Side-chain changes in a nanobody against an antibiotic biosynthesis monooxygenase

A glutamine on a target helix stands in the middle of this site, where the nanobody's CDR3 both packs against it and hydrogen bonds to it. The target is an antibiotic biosynthesis monooxygenase from a Rhodospirillaceae bacterium. All structures and effects described here come from computation, and none has been checked by experiment.

Target sequence: MAIAVTLELKTQPGKGGELVGALKGMLGDTRARQGAQKIEMVVNQDDSDHIVVYEIWDTKEDHQAYMGWRQERGDLDALGGLVAEPPKVTYYDIADPG

Starting nanobody: QVQLVESGGGSVQAGGSLRLSCAASGSISSFKVVGWFRQAPGKEREGVAALWTARGLTYYADSVKGRFTVSLDNAKNTVYLQMNSLKPEDTALYYCAAAKRLPLDWTVPGYYDYWGQGTQVTVSA

Predicted complex (target, then binder):
């Protein structure tokens, strides 16, 4: 049964656009990963430094394998330079798939 | 090459405090994240707190937020976990772990490259 995942990022003041640009360069590979179903990046209309990537995956294990792959490559280190607080990953059961 | 050694565990009554230390044999600042995990008997290892070494940013499990504080002393090559208002549910073997590359999900043990042997914390009612 598919799951939802959110990656919440809050950037240093004025760095939101830069983070969005960096993530755009990465999400094509994300969408190609085993188990990735839907990947959308959204920006809070009231705070351009607050970004959420909303994702649907086949399994939690598929998402964890993907994140391990990103970590092993070192792809995520540049994102760390832009955030004001630690990124937050949350896994959800889908209560109403629509 | 890096060895992580935990200390400071012990027994305490509910409401008490303990401070755990994680000493590194090499430069602890060469890691992106240092974290504390715990494992109670029959349970999976779970993330407790973590610190991003370059920025000093901290992460906490909801169950310990406001009670535990993680900190880094670069001069001593040591990460601390200050545990206040301890509860029986905090009883576990506590591990220090370190990652060379930034893991966006700090709670996953598999993302950490180095582990200590653990120090026991027991909280009696």
């Amino acid at each position: 049964m598919a799951i939802a995942v959110t990656l919440e990022l809050k950037t240093q003041p004025g760095k939101g656009g830069e983070l969005v640009g960096a993530l755009k360069g990465m999400l094509g590979d994300t969408r190609a990963r085993q188990g990735a179903q839907k990947i959308e990046m959204v920006v809070n209309q009231d705070d351009s430094d607050h970004i959420v990537v909303y994702e649907i995956w086949d399994t939690k294990e598929d998402h964890q394998a993907y994140m391990g792959w990103r970590q092993e490559r070192g792809d995520l280190d540049a994102l760390g330079g832009l955030v004001a607080e630690p990124p937050k990953v949350t896994y959800y059961d889908i209560a109403d798939p629509g | 090459q890096v060895q992580l050694v935990e200390s400071g565990g012990g027994s305490v009554q509910a409401g008490g405090s303990l401070r755990l230390s994680c000493a590194a044999s090499g430069s602890i600042s060469s890691f992106k994240v240092v974290g504390w995990f715990r494992q109670a008997p029959g349970k999976e290892r779970e993330g407790v707190a973590a610190l991003w070494t370059a920025r000093g940013l901290t992460y906490y499990a909801d169950s310990v937020k406001g009670r535990f504080t993680v900190s880094l002393d670069n001069a001593k090559n040591t990460v601390y976990l200050q545990m206040n208002s301890l509860k029986p549910e905090d009883t576990a073997l506590y591990y220090c772990a370190a990652a060379k590359r930034l893991p966006l999900d700090w709670t996953v043990p598999g993302y950490y490259d180095y582990w200590g042997q653990g120090t026991q914390v027991t909280v009696s009612a």

Numbering runs sequentially along each chain, without an antibody scheme. The glutamine is target Q71. Near it, binder L104 reaches a hydrophobic patch formed by target L7, M67, L76 and P87, while CDR2 lies along the target stretch from G80 to P86. Every substitution is in the binder, and each candidate is built on the running best and compared with it.

Candidate 1. Y59V is expected to enhance affinity. This CDR2 position packs against P86 in a target loop with either side chain, and binder W52 now reaches P86 as well. The smaller valine may let CDR2 settle more closely around the proline. Y59V is carried forward.

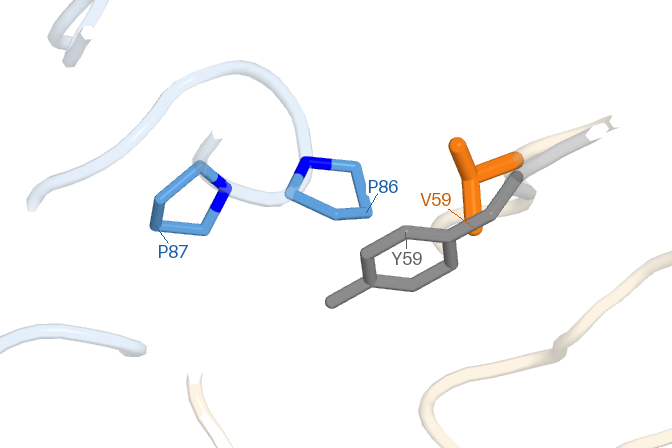
Y59V beside target P86 and P87, with the old side chain in gray, the new one in orange and target residues in blue. In every panel, a dashed line is a polar contact in that particular model; the text goes by what most predictions agree on, which may be fewer bonds.

Candidate 2. L57M+T58S+Y111R comes out behind in the prediction. In CDR2, methionine adds target V83 to the leucine's contacts with A84, E85 and P86, while position 58 only grazes P86 either way. In CDR3, R111 keeps the tyrosine's hydrogen bonds to target Q64 and Q71 but stops packing on M67 and G68. This candidate alone cannot show which substitution is costly.

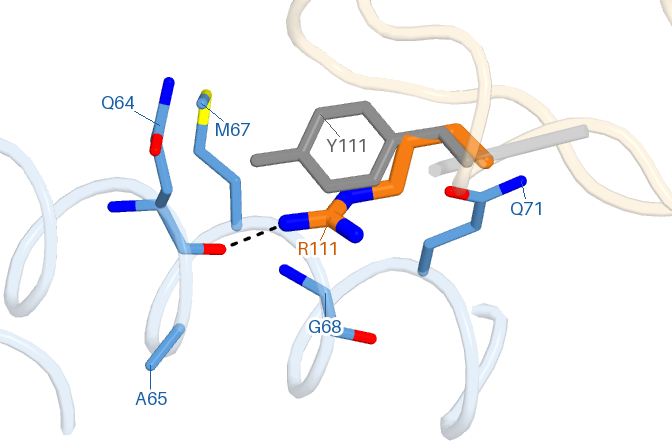
Y111R with target Q64, M67, G68 and Q71.

Candidate 3. With R55N, the modelled interaction gets much weaker, and the complex has no reliable predicted arrangement. The CDR2 arginine packs on target Q12 and hydrogen bonds to the backbone of G80 and V83. Arginine is well suited to reaching the exposed carbonyls at the end of a helix, and asparagine is probably too short to do so.

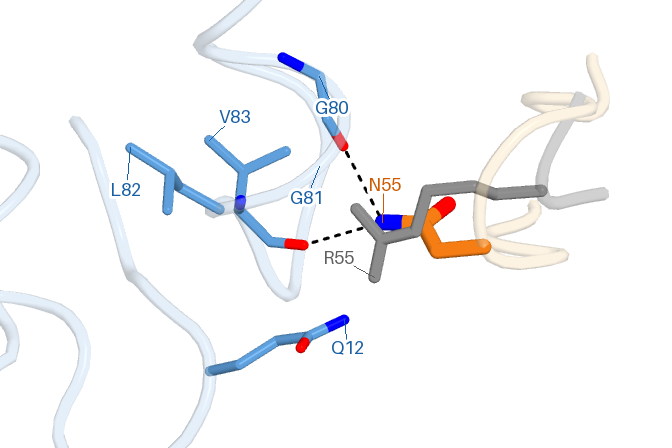
R55N near target Q12, G80 and V83.

Candidate 4. The predicted effect of L57I is negative. Leucine lies along A84, E85 and P86 of the target loop, whereas isoleucine touches only P86. Branching closer to the backbone may cover this loop less well in the current design, and a new contact between binder L104 and target V89 does not make up the difference.

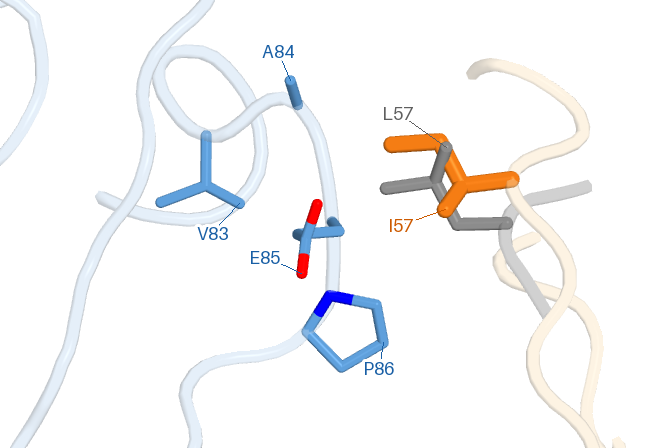
L57I along the target loop from V83 to P86.

Candidate 5. W52M+R55I+L102I is expected to reduce affinity sharply, and the nanobody can no longer be placed with confidence. The substitutions remove the CDR2 tryptophan that covers target G80, V83, P86 and P87, the arginine that bonds to the target backbone, and the CDR3 leucine beside target D77. Given candidate 3, losing R55 could be enough, so the cost of the other changes is unknown.

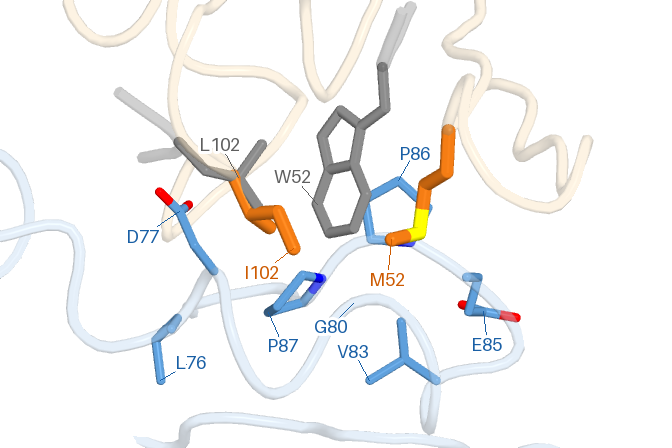
W52M and L102I with target L76, D77, G80, V83, P86 and P87.

Candidate 6. W52Y+L104Y+D105R falls far behind in the prediction, again without a dependable binding geometry. Binder W52 gives way to a smaller ring, position 104 brings a hydroxyl to the nonpolar patch at target L7, M67 and L76, and position 105 reverses its charge beside target V89. Any of these could disturb the interface.

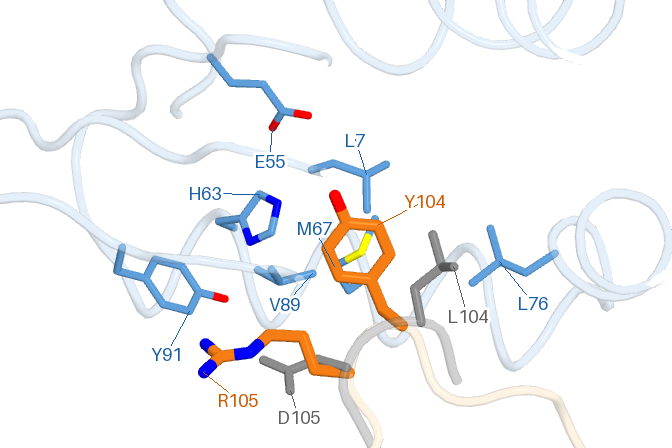
L104Y and D105R laid onto the earlier design's pose, near target L7, M67, L76, V89 and Y91.

Candidate 7. L102V is expected to hurt. Valine preserves both the packing on target D77 and the hydrogen bond from the binder's backbone to that residue, and it adds target L76. Binder L104 and D105 also gain contacts, so the contacts do not explain the loss. A side chain branched near the backbone may suit this part of CDR3 less well.

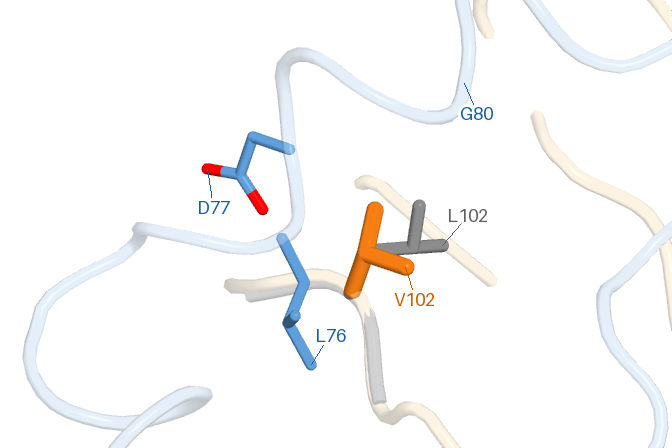
L102V beside target L76, D77 and G80.

Candidate 8. Y111R on its own leaves the predicted interaction about the same. Arginine gives up target M67 but packs on G68 and Q71, and it retains the hydrogen bonds to the Q64 backbone and to Q71. A long side chain can apparently stand in for the ring. This suggests that the loss in candidate 2 involves its CDR2 substitutions. The running best keeps Y111.

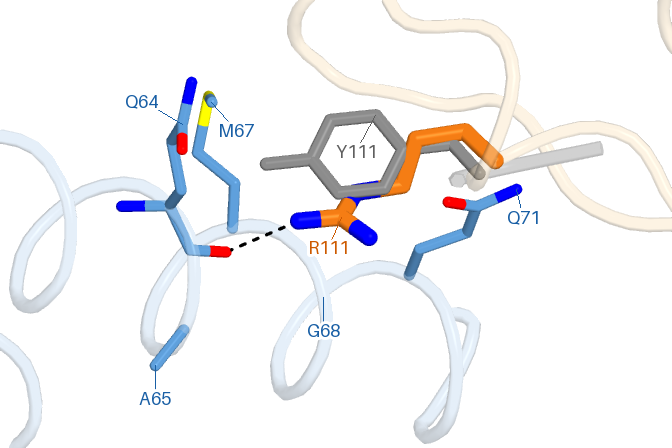
Y111R against target Q64, M67, G68 and Q71.

Candidate 9. V59Y+L104W+G110K is expected to enhance affinity greatly. Tryptophan keeps the leucine's contacts with target L7, M67, L76 and P87 and extends to M26, R70, D75 and L79, suggesting a pocket that leucine only partly fills. K110 packs on and hydrogen bonds to target Q64, where glycine makes no lasting contact. The restored Y59 touches target K88 as well as P86. The tryptophan makes the most visible difference, but the gain belongs to the set, and all three substitutions enter the running best.

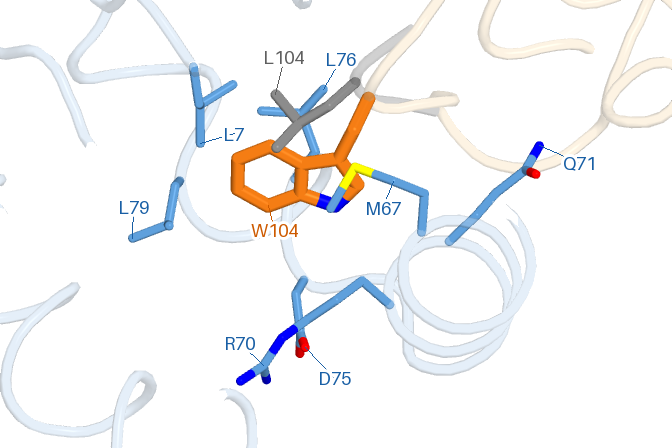
L104W among target L7, M67, R70, D75, L76 and L79.

Candidate 10. W104V has a strongly negative predicted effect and leaves the nanobody's placement uncertain. Valine is smaller even than the original leucine and probably leaves much of the pocket between target L7, M26, M67 and L76 empty. This single substitution supports the view that W104 anchors the running best.

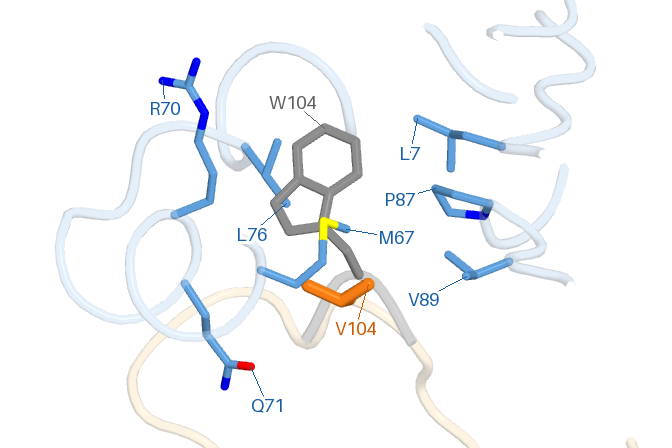
W104V with target L7, M67, R70, L76 and P87.

Candidate 11. W106S comes out ahead in the prediction. This CDR3 tryptophan has no stable contact with the target, and serine only brushes P86. Elsewhere, binder Y111 gains packing on target Q64 and binder W104 loses target P87. These small shifts do not clearly account for the gain, although removing a bulky group may help the loop settle. W106S is carried forward.

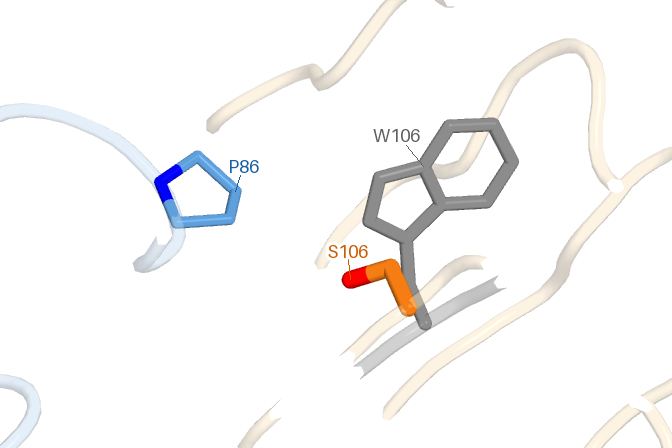
W106S near target P86.

Candidate 12. The modelled interaction gets far weaker with R101Y+L102K+Y111R, and no trustworthy complex emerges. The substitutions remove binder R101's salt bridge to target E72, put a charge where binder L102 packs on target L76 and D77, and replace the ring on the Q64 helix. Y111R is tolerated alone in candidate 8, so suspicion falls on the other two or on the combination.

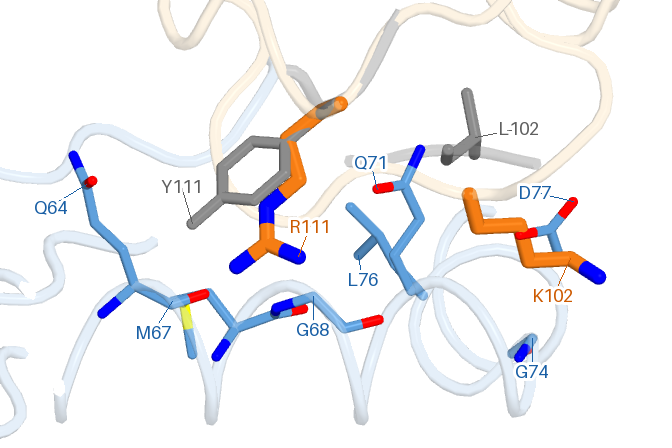
L102K and Y111R laid onto the earlier design's pose, near target Q64, M67, Q71, L76 and D77.

Candidate 13. A99G makes no appreciable difference to the prediction. The CDR3 alanine has only a glancing contact with target Q71, and glycine has no steady one. Binder Y111 loses its packing on target Q64, while binder D113 is no longer close to the like charge of target E72. The methyl group seems to matter little, and A99 stays.

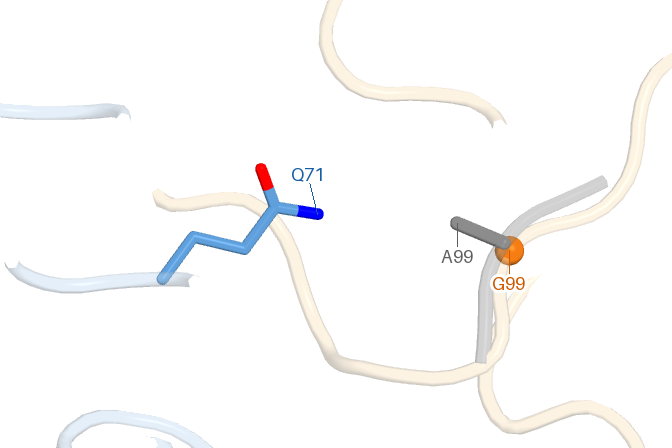
A99G near target Q71.

Candidate 14. L57R+Y59W+K110Y is expected to reduce affinity. R57 forms hydrogen bonds to the backbone of target V83 and A84, but binder R55 loses its own to G80 and V83, so the arginines may be competing for the same stretch. W59 keeps target P86 but loses K88, and Y110 does not maintain the lysine's contact with target Q64. Any of these losses could outweigh the new bonds.

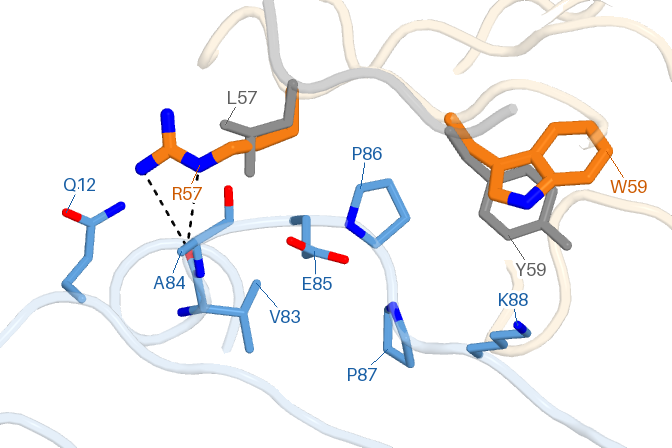
L57R and Y59W along the target stretch from V83 to K88.

Candidate 15. For D105F+K110W+Y111S, the predicted effect is negative. F105 adds target Y91 to the existing contact with V89. W110 covers target Q64, M67 and G68, much as Y111 does in the running best, while S111 is left bonding only to Q71. Neither new side chain hydrogen bonds to Q64, which may cost more than the aromatic packing returns, though the individual effects are unresolved.

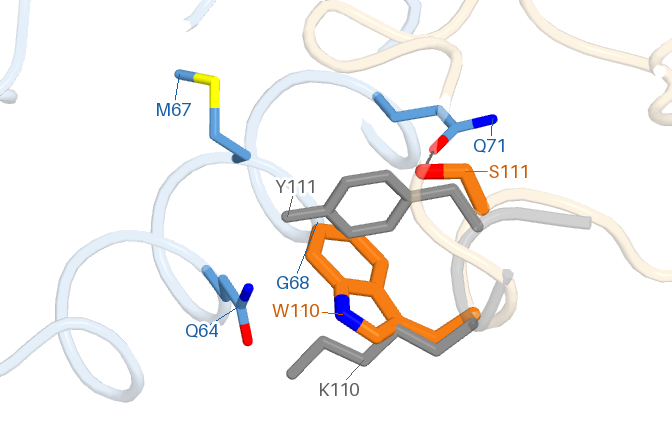
Y111S and K110W with target Q64, M67, G68 and Q71.

Candidate 16. R101S comes out level in the prediction. Serine gives up the arginine's packing and all its contacts with target E72, including the salt bridge, but the hydrogen bond from the binder's backbone to target Q71 survives. Binder D113 also ceases to crowd E72. The salt bridge may be worth little, or the eased repulsion may offset its loss. R101 is retained.

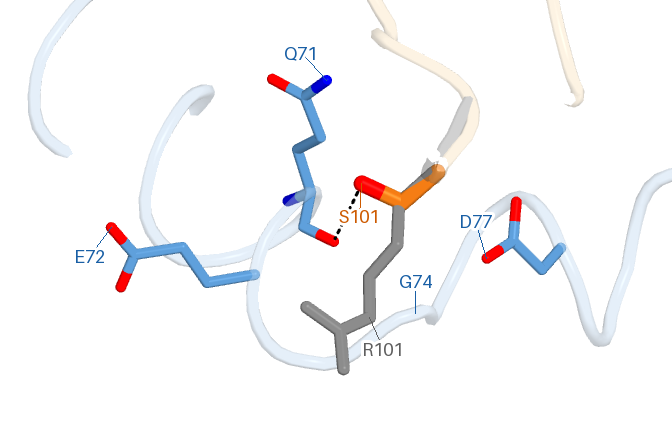
R101S beside target Q71 and E72.

Candidate 17. V108Q is predicted to be roughly neutral. Both side chains make only marginal contact with target Q64, so exchanging a nonpolar group for a polar one at this edge of CDR3 probably changes little at the interface. The running best keeps V108.

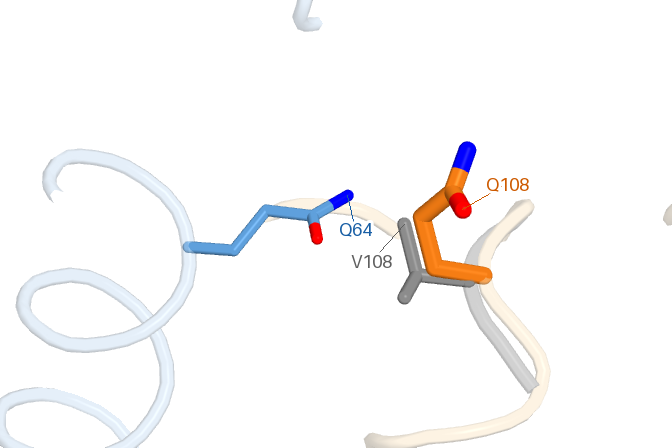
V108Q near target Q64.

Candidate 18. L57I leaves the modelled interaction essentially unchanged. Isoleucine loses target A84 but holds E85 as well as P86. In candidate 4 it also loses E85, which may be why the same substitution is expected to hurt there. A substitution's effect can depend on the rest of the binder, and L57 stays.

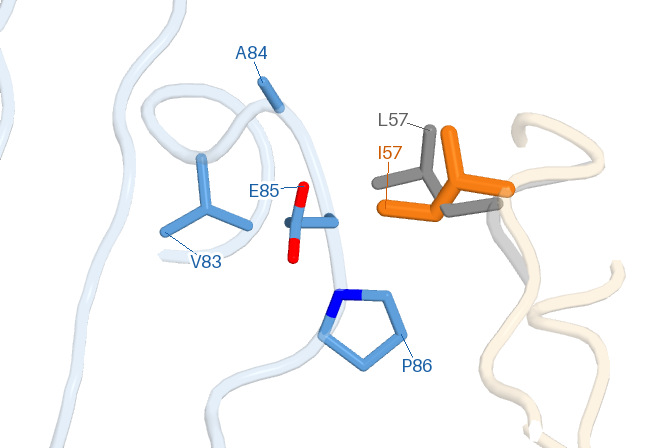
L57I with target A84, E85 and P86.

The best design overall is candidate 11, which differs from the start by L104W+W106S+G110K, position 59 having returned to tyrosine. It comes out far ahead of the start in the prediction, and its interface is modelled with confidence.

Final nanobody: QVQLVESGGGSVQAGGSLRLSCAASGSISSFKVVGWFRQAPGKEREGVAALWTARGLTYYADSVKGRFTVSLDNAKNTVYLQMNSLKPEDTALYYCAAAKRLPWDSTVPKYYDYWGQGTQVTVSA

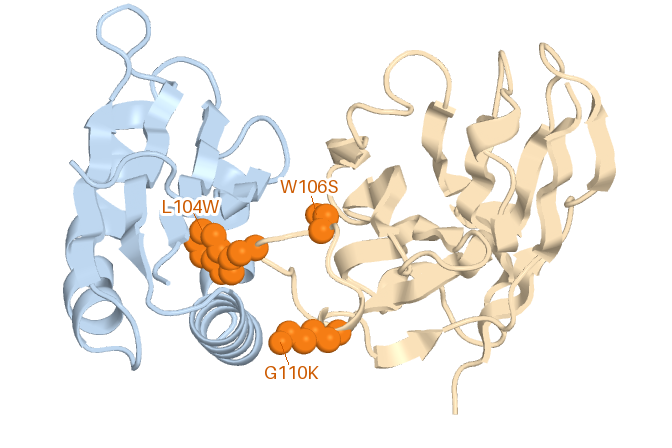
The whole final complex, with the target in pale blue, the binder in pale orange and the side chains that differ from the start as orange spheres.

Against this target, the predictions favor a large, mostly nonpolar side chain at binder position 104, with tryptophan filling the pocket lined by target L7, M26, M67, R70, D75 and L76. They also favor arginine at binder position 55, bonding to the backbone of target G80 and V83. Shortening either side chain, to valine and asparagine respectively, brings a large predicted loss.

Around these anchors, binder W52, L57 and Y59 cover the target loop at P86. Leucine is the safest choice at 57, valine also works at 59 in the starting design, and W52 is only ever replaced alongside other residues. In CDR3, binder L102 bonds through its backbone to target D77 and is preferred to valine. The target helix from Q64 to Q71 appears to suit long side chains that both pack and hydrogen bond, such as lysine at binder position 110 and tyrosine or arginine at 111. Serine is favored over tryptophan at 106, while positions 99, 101 and 108 each tolerate the single substitution tried. The predictions argue against trading established hydrogen bonds for extra bulk, and against adding an arginine at 57 that may displace R55.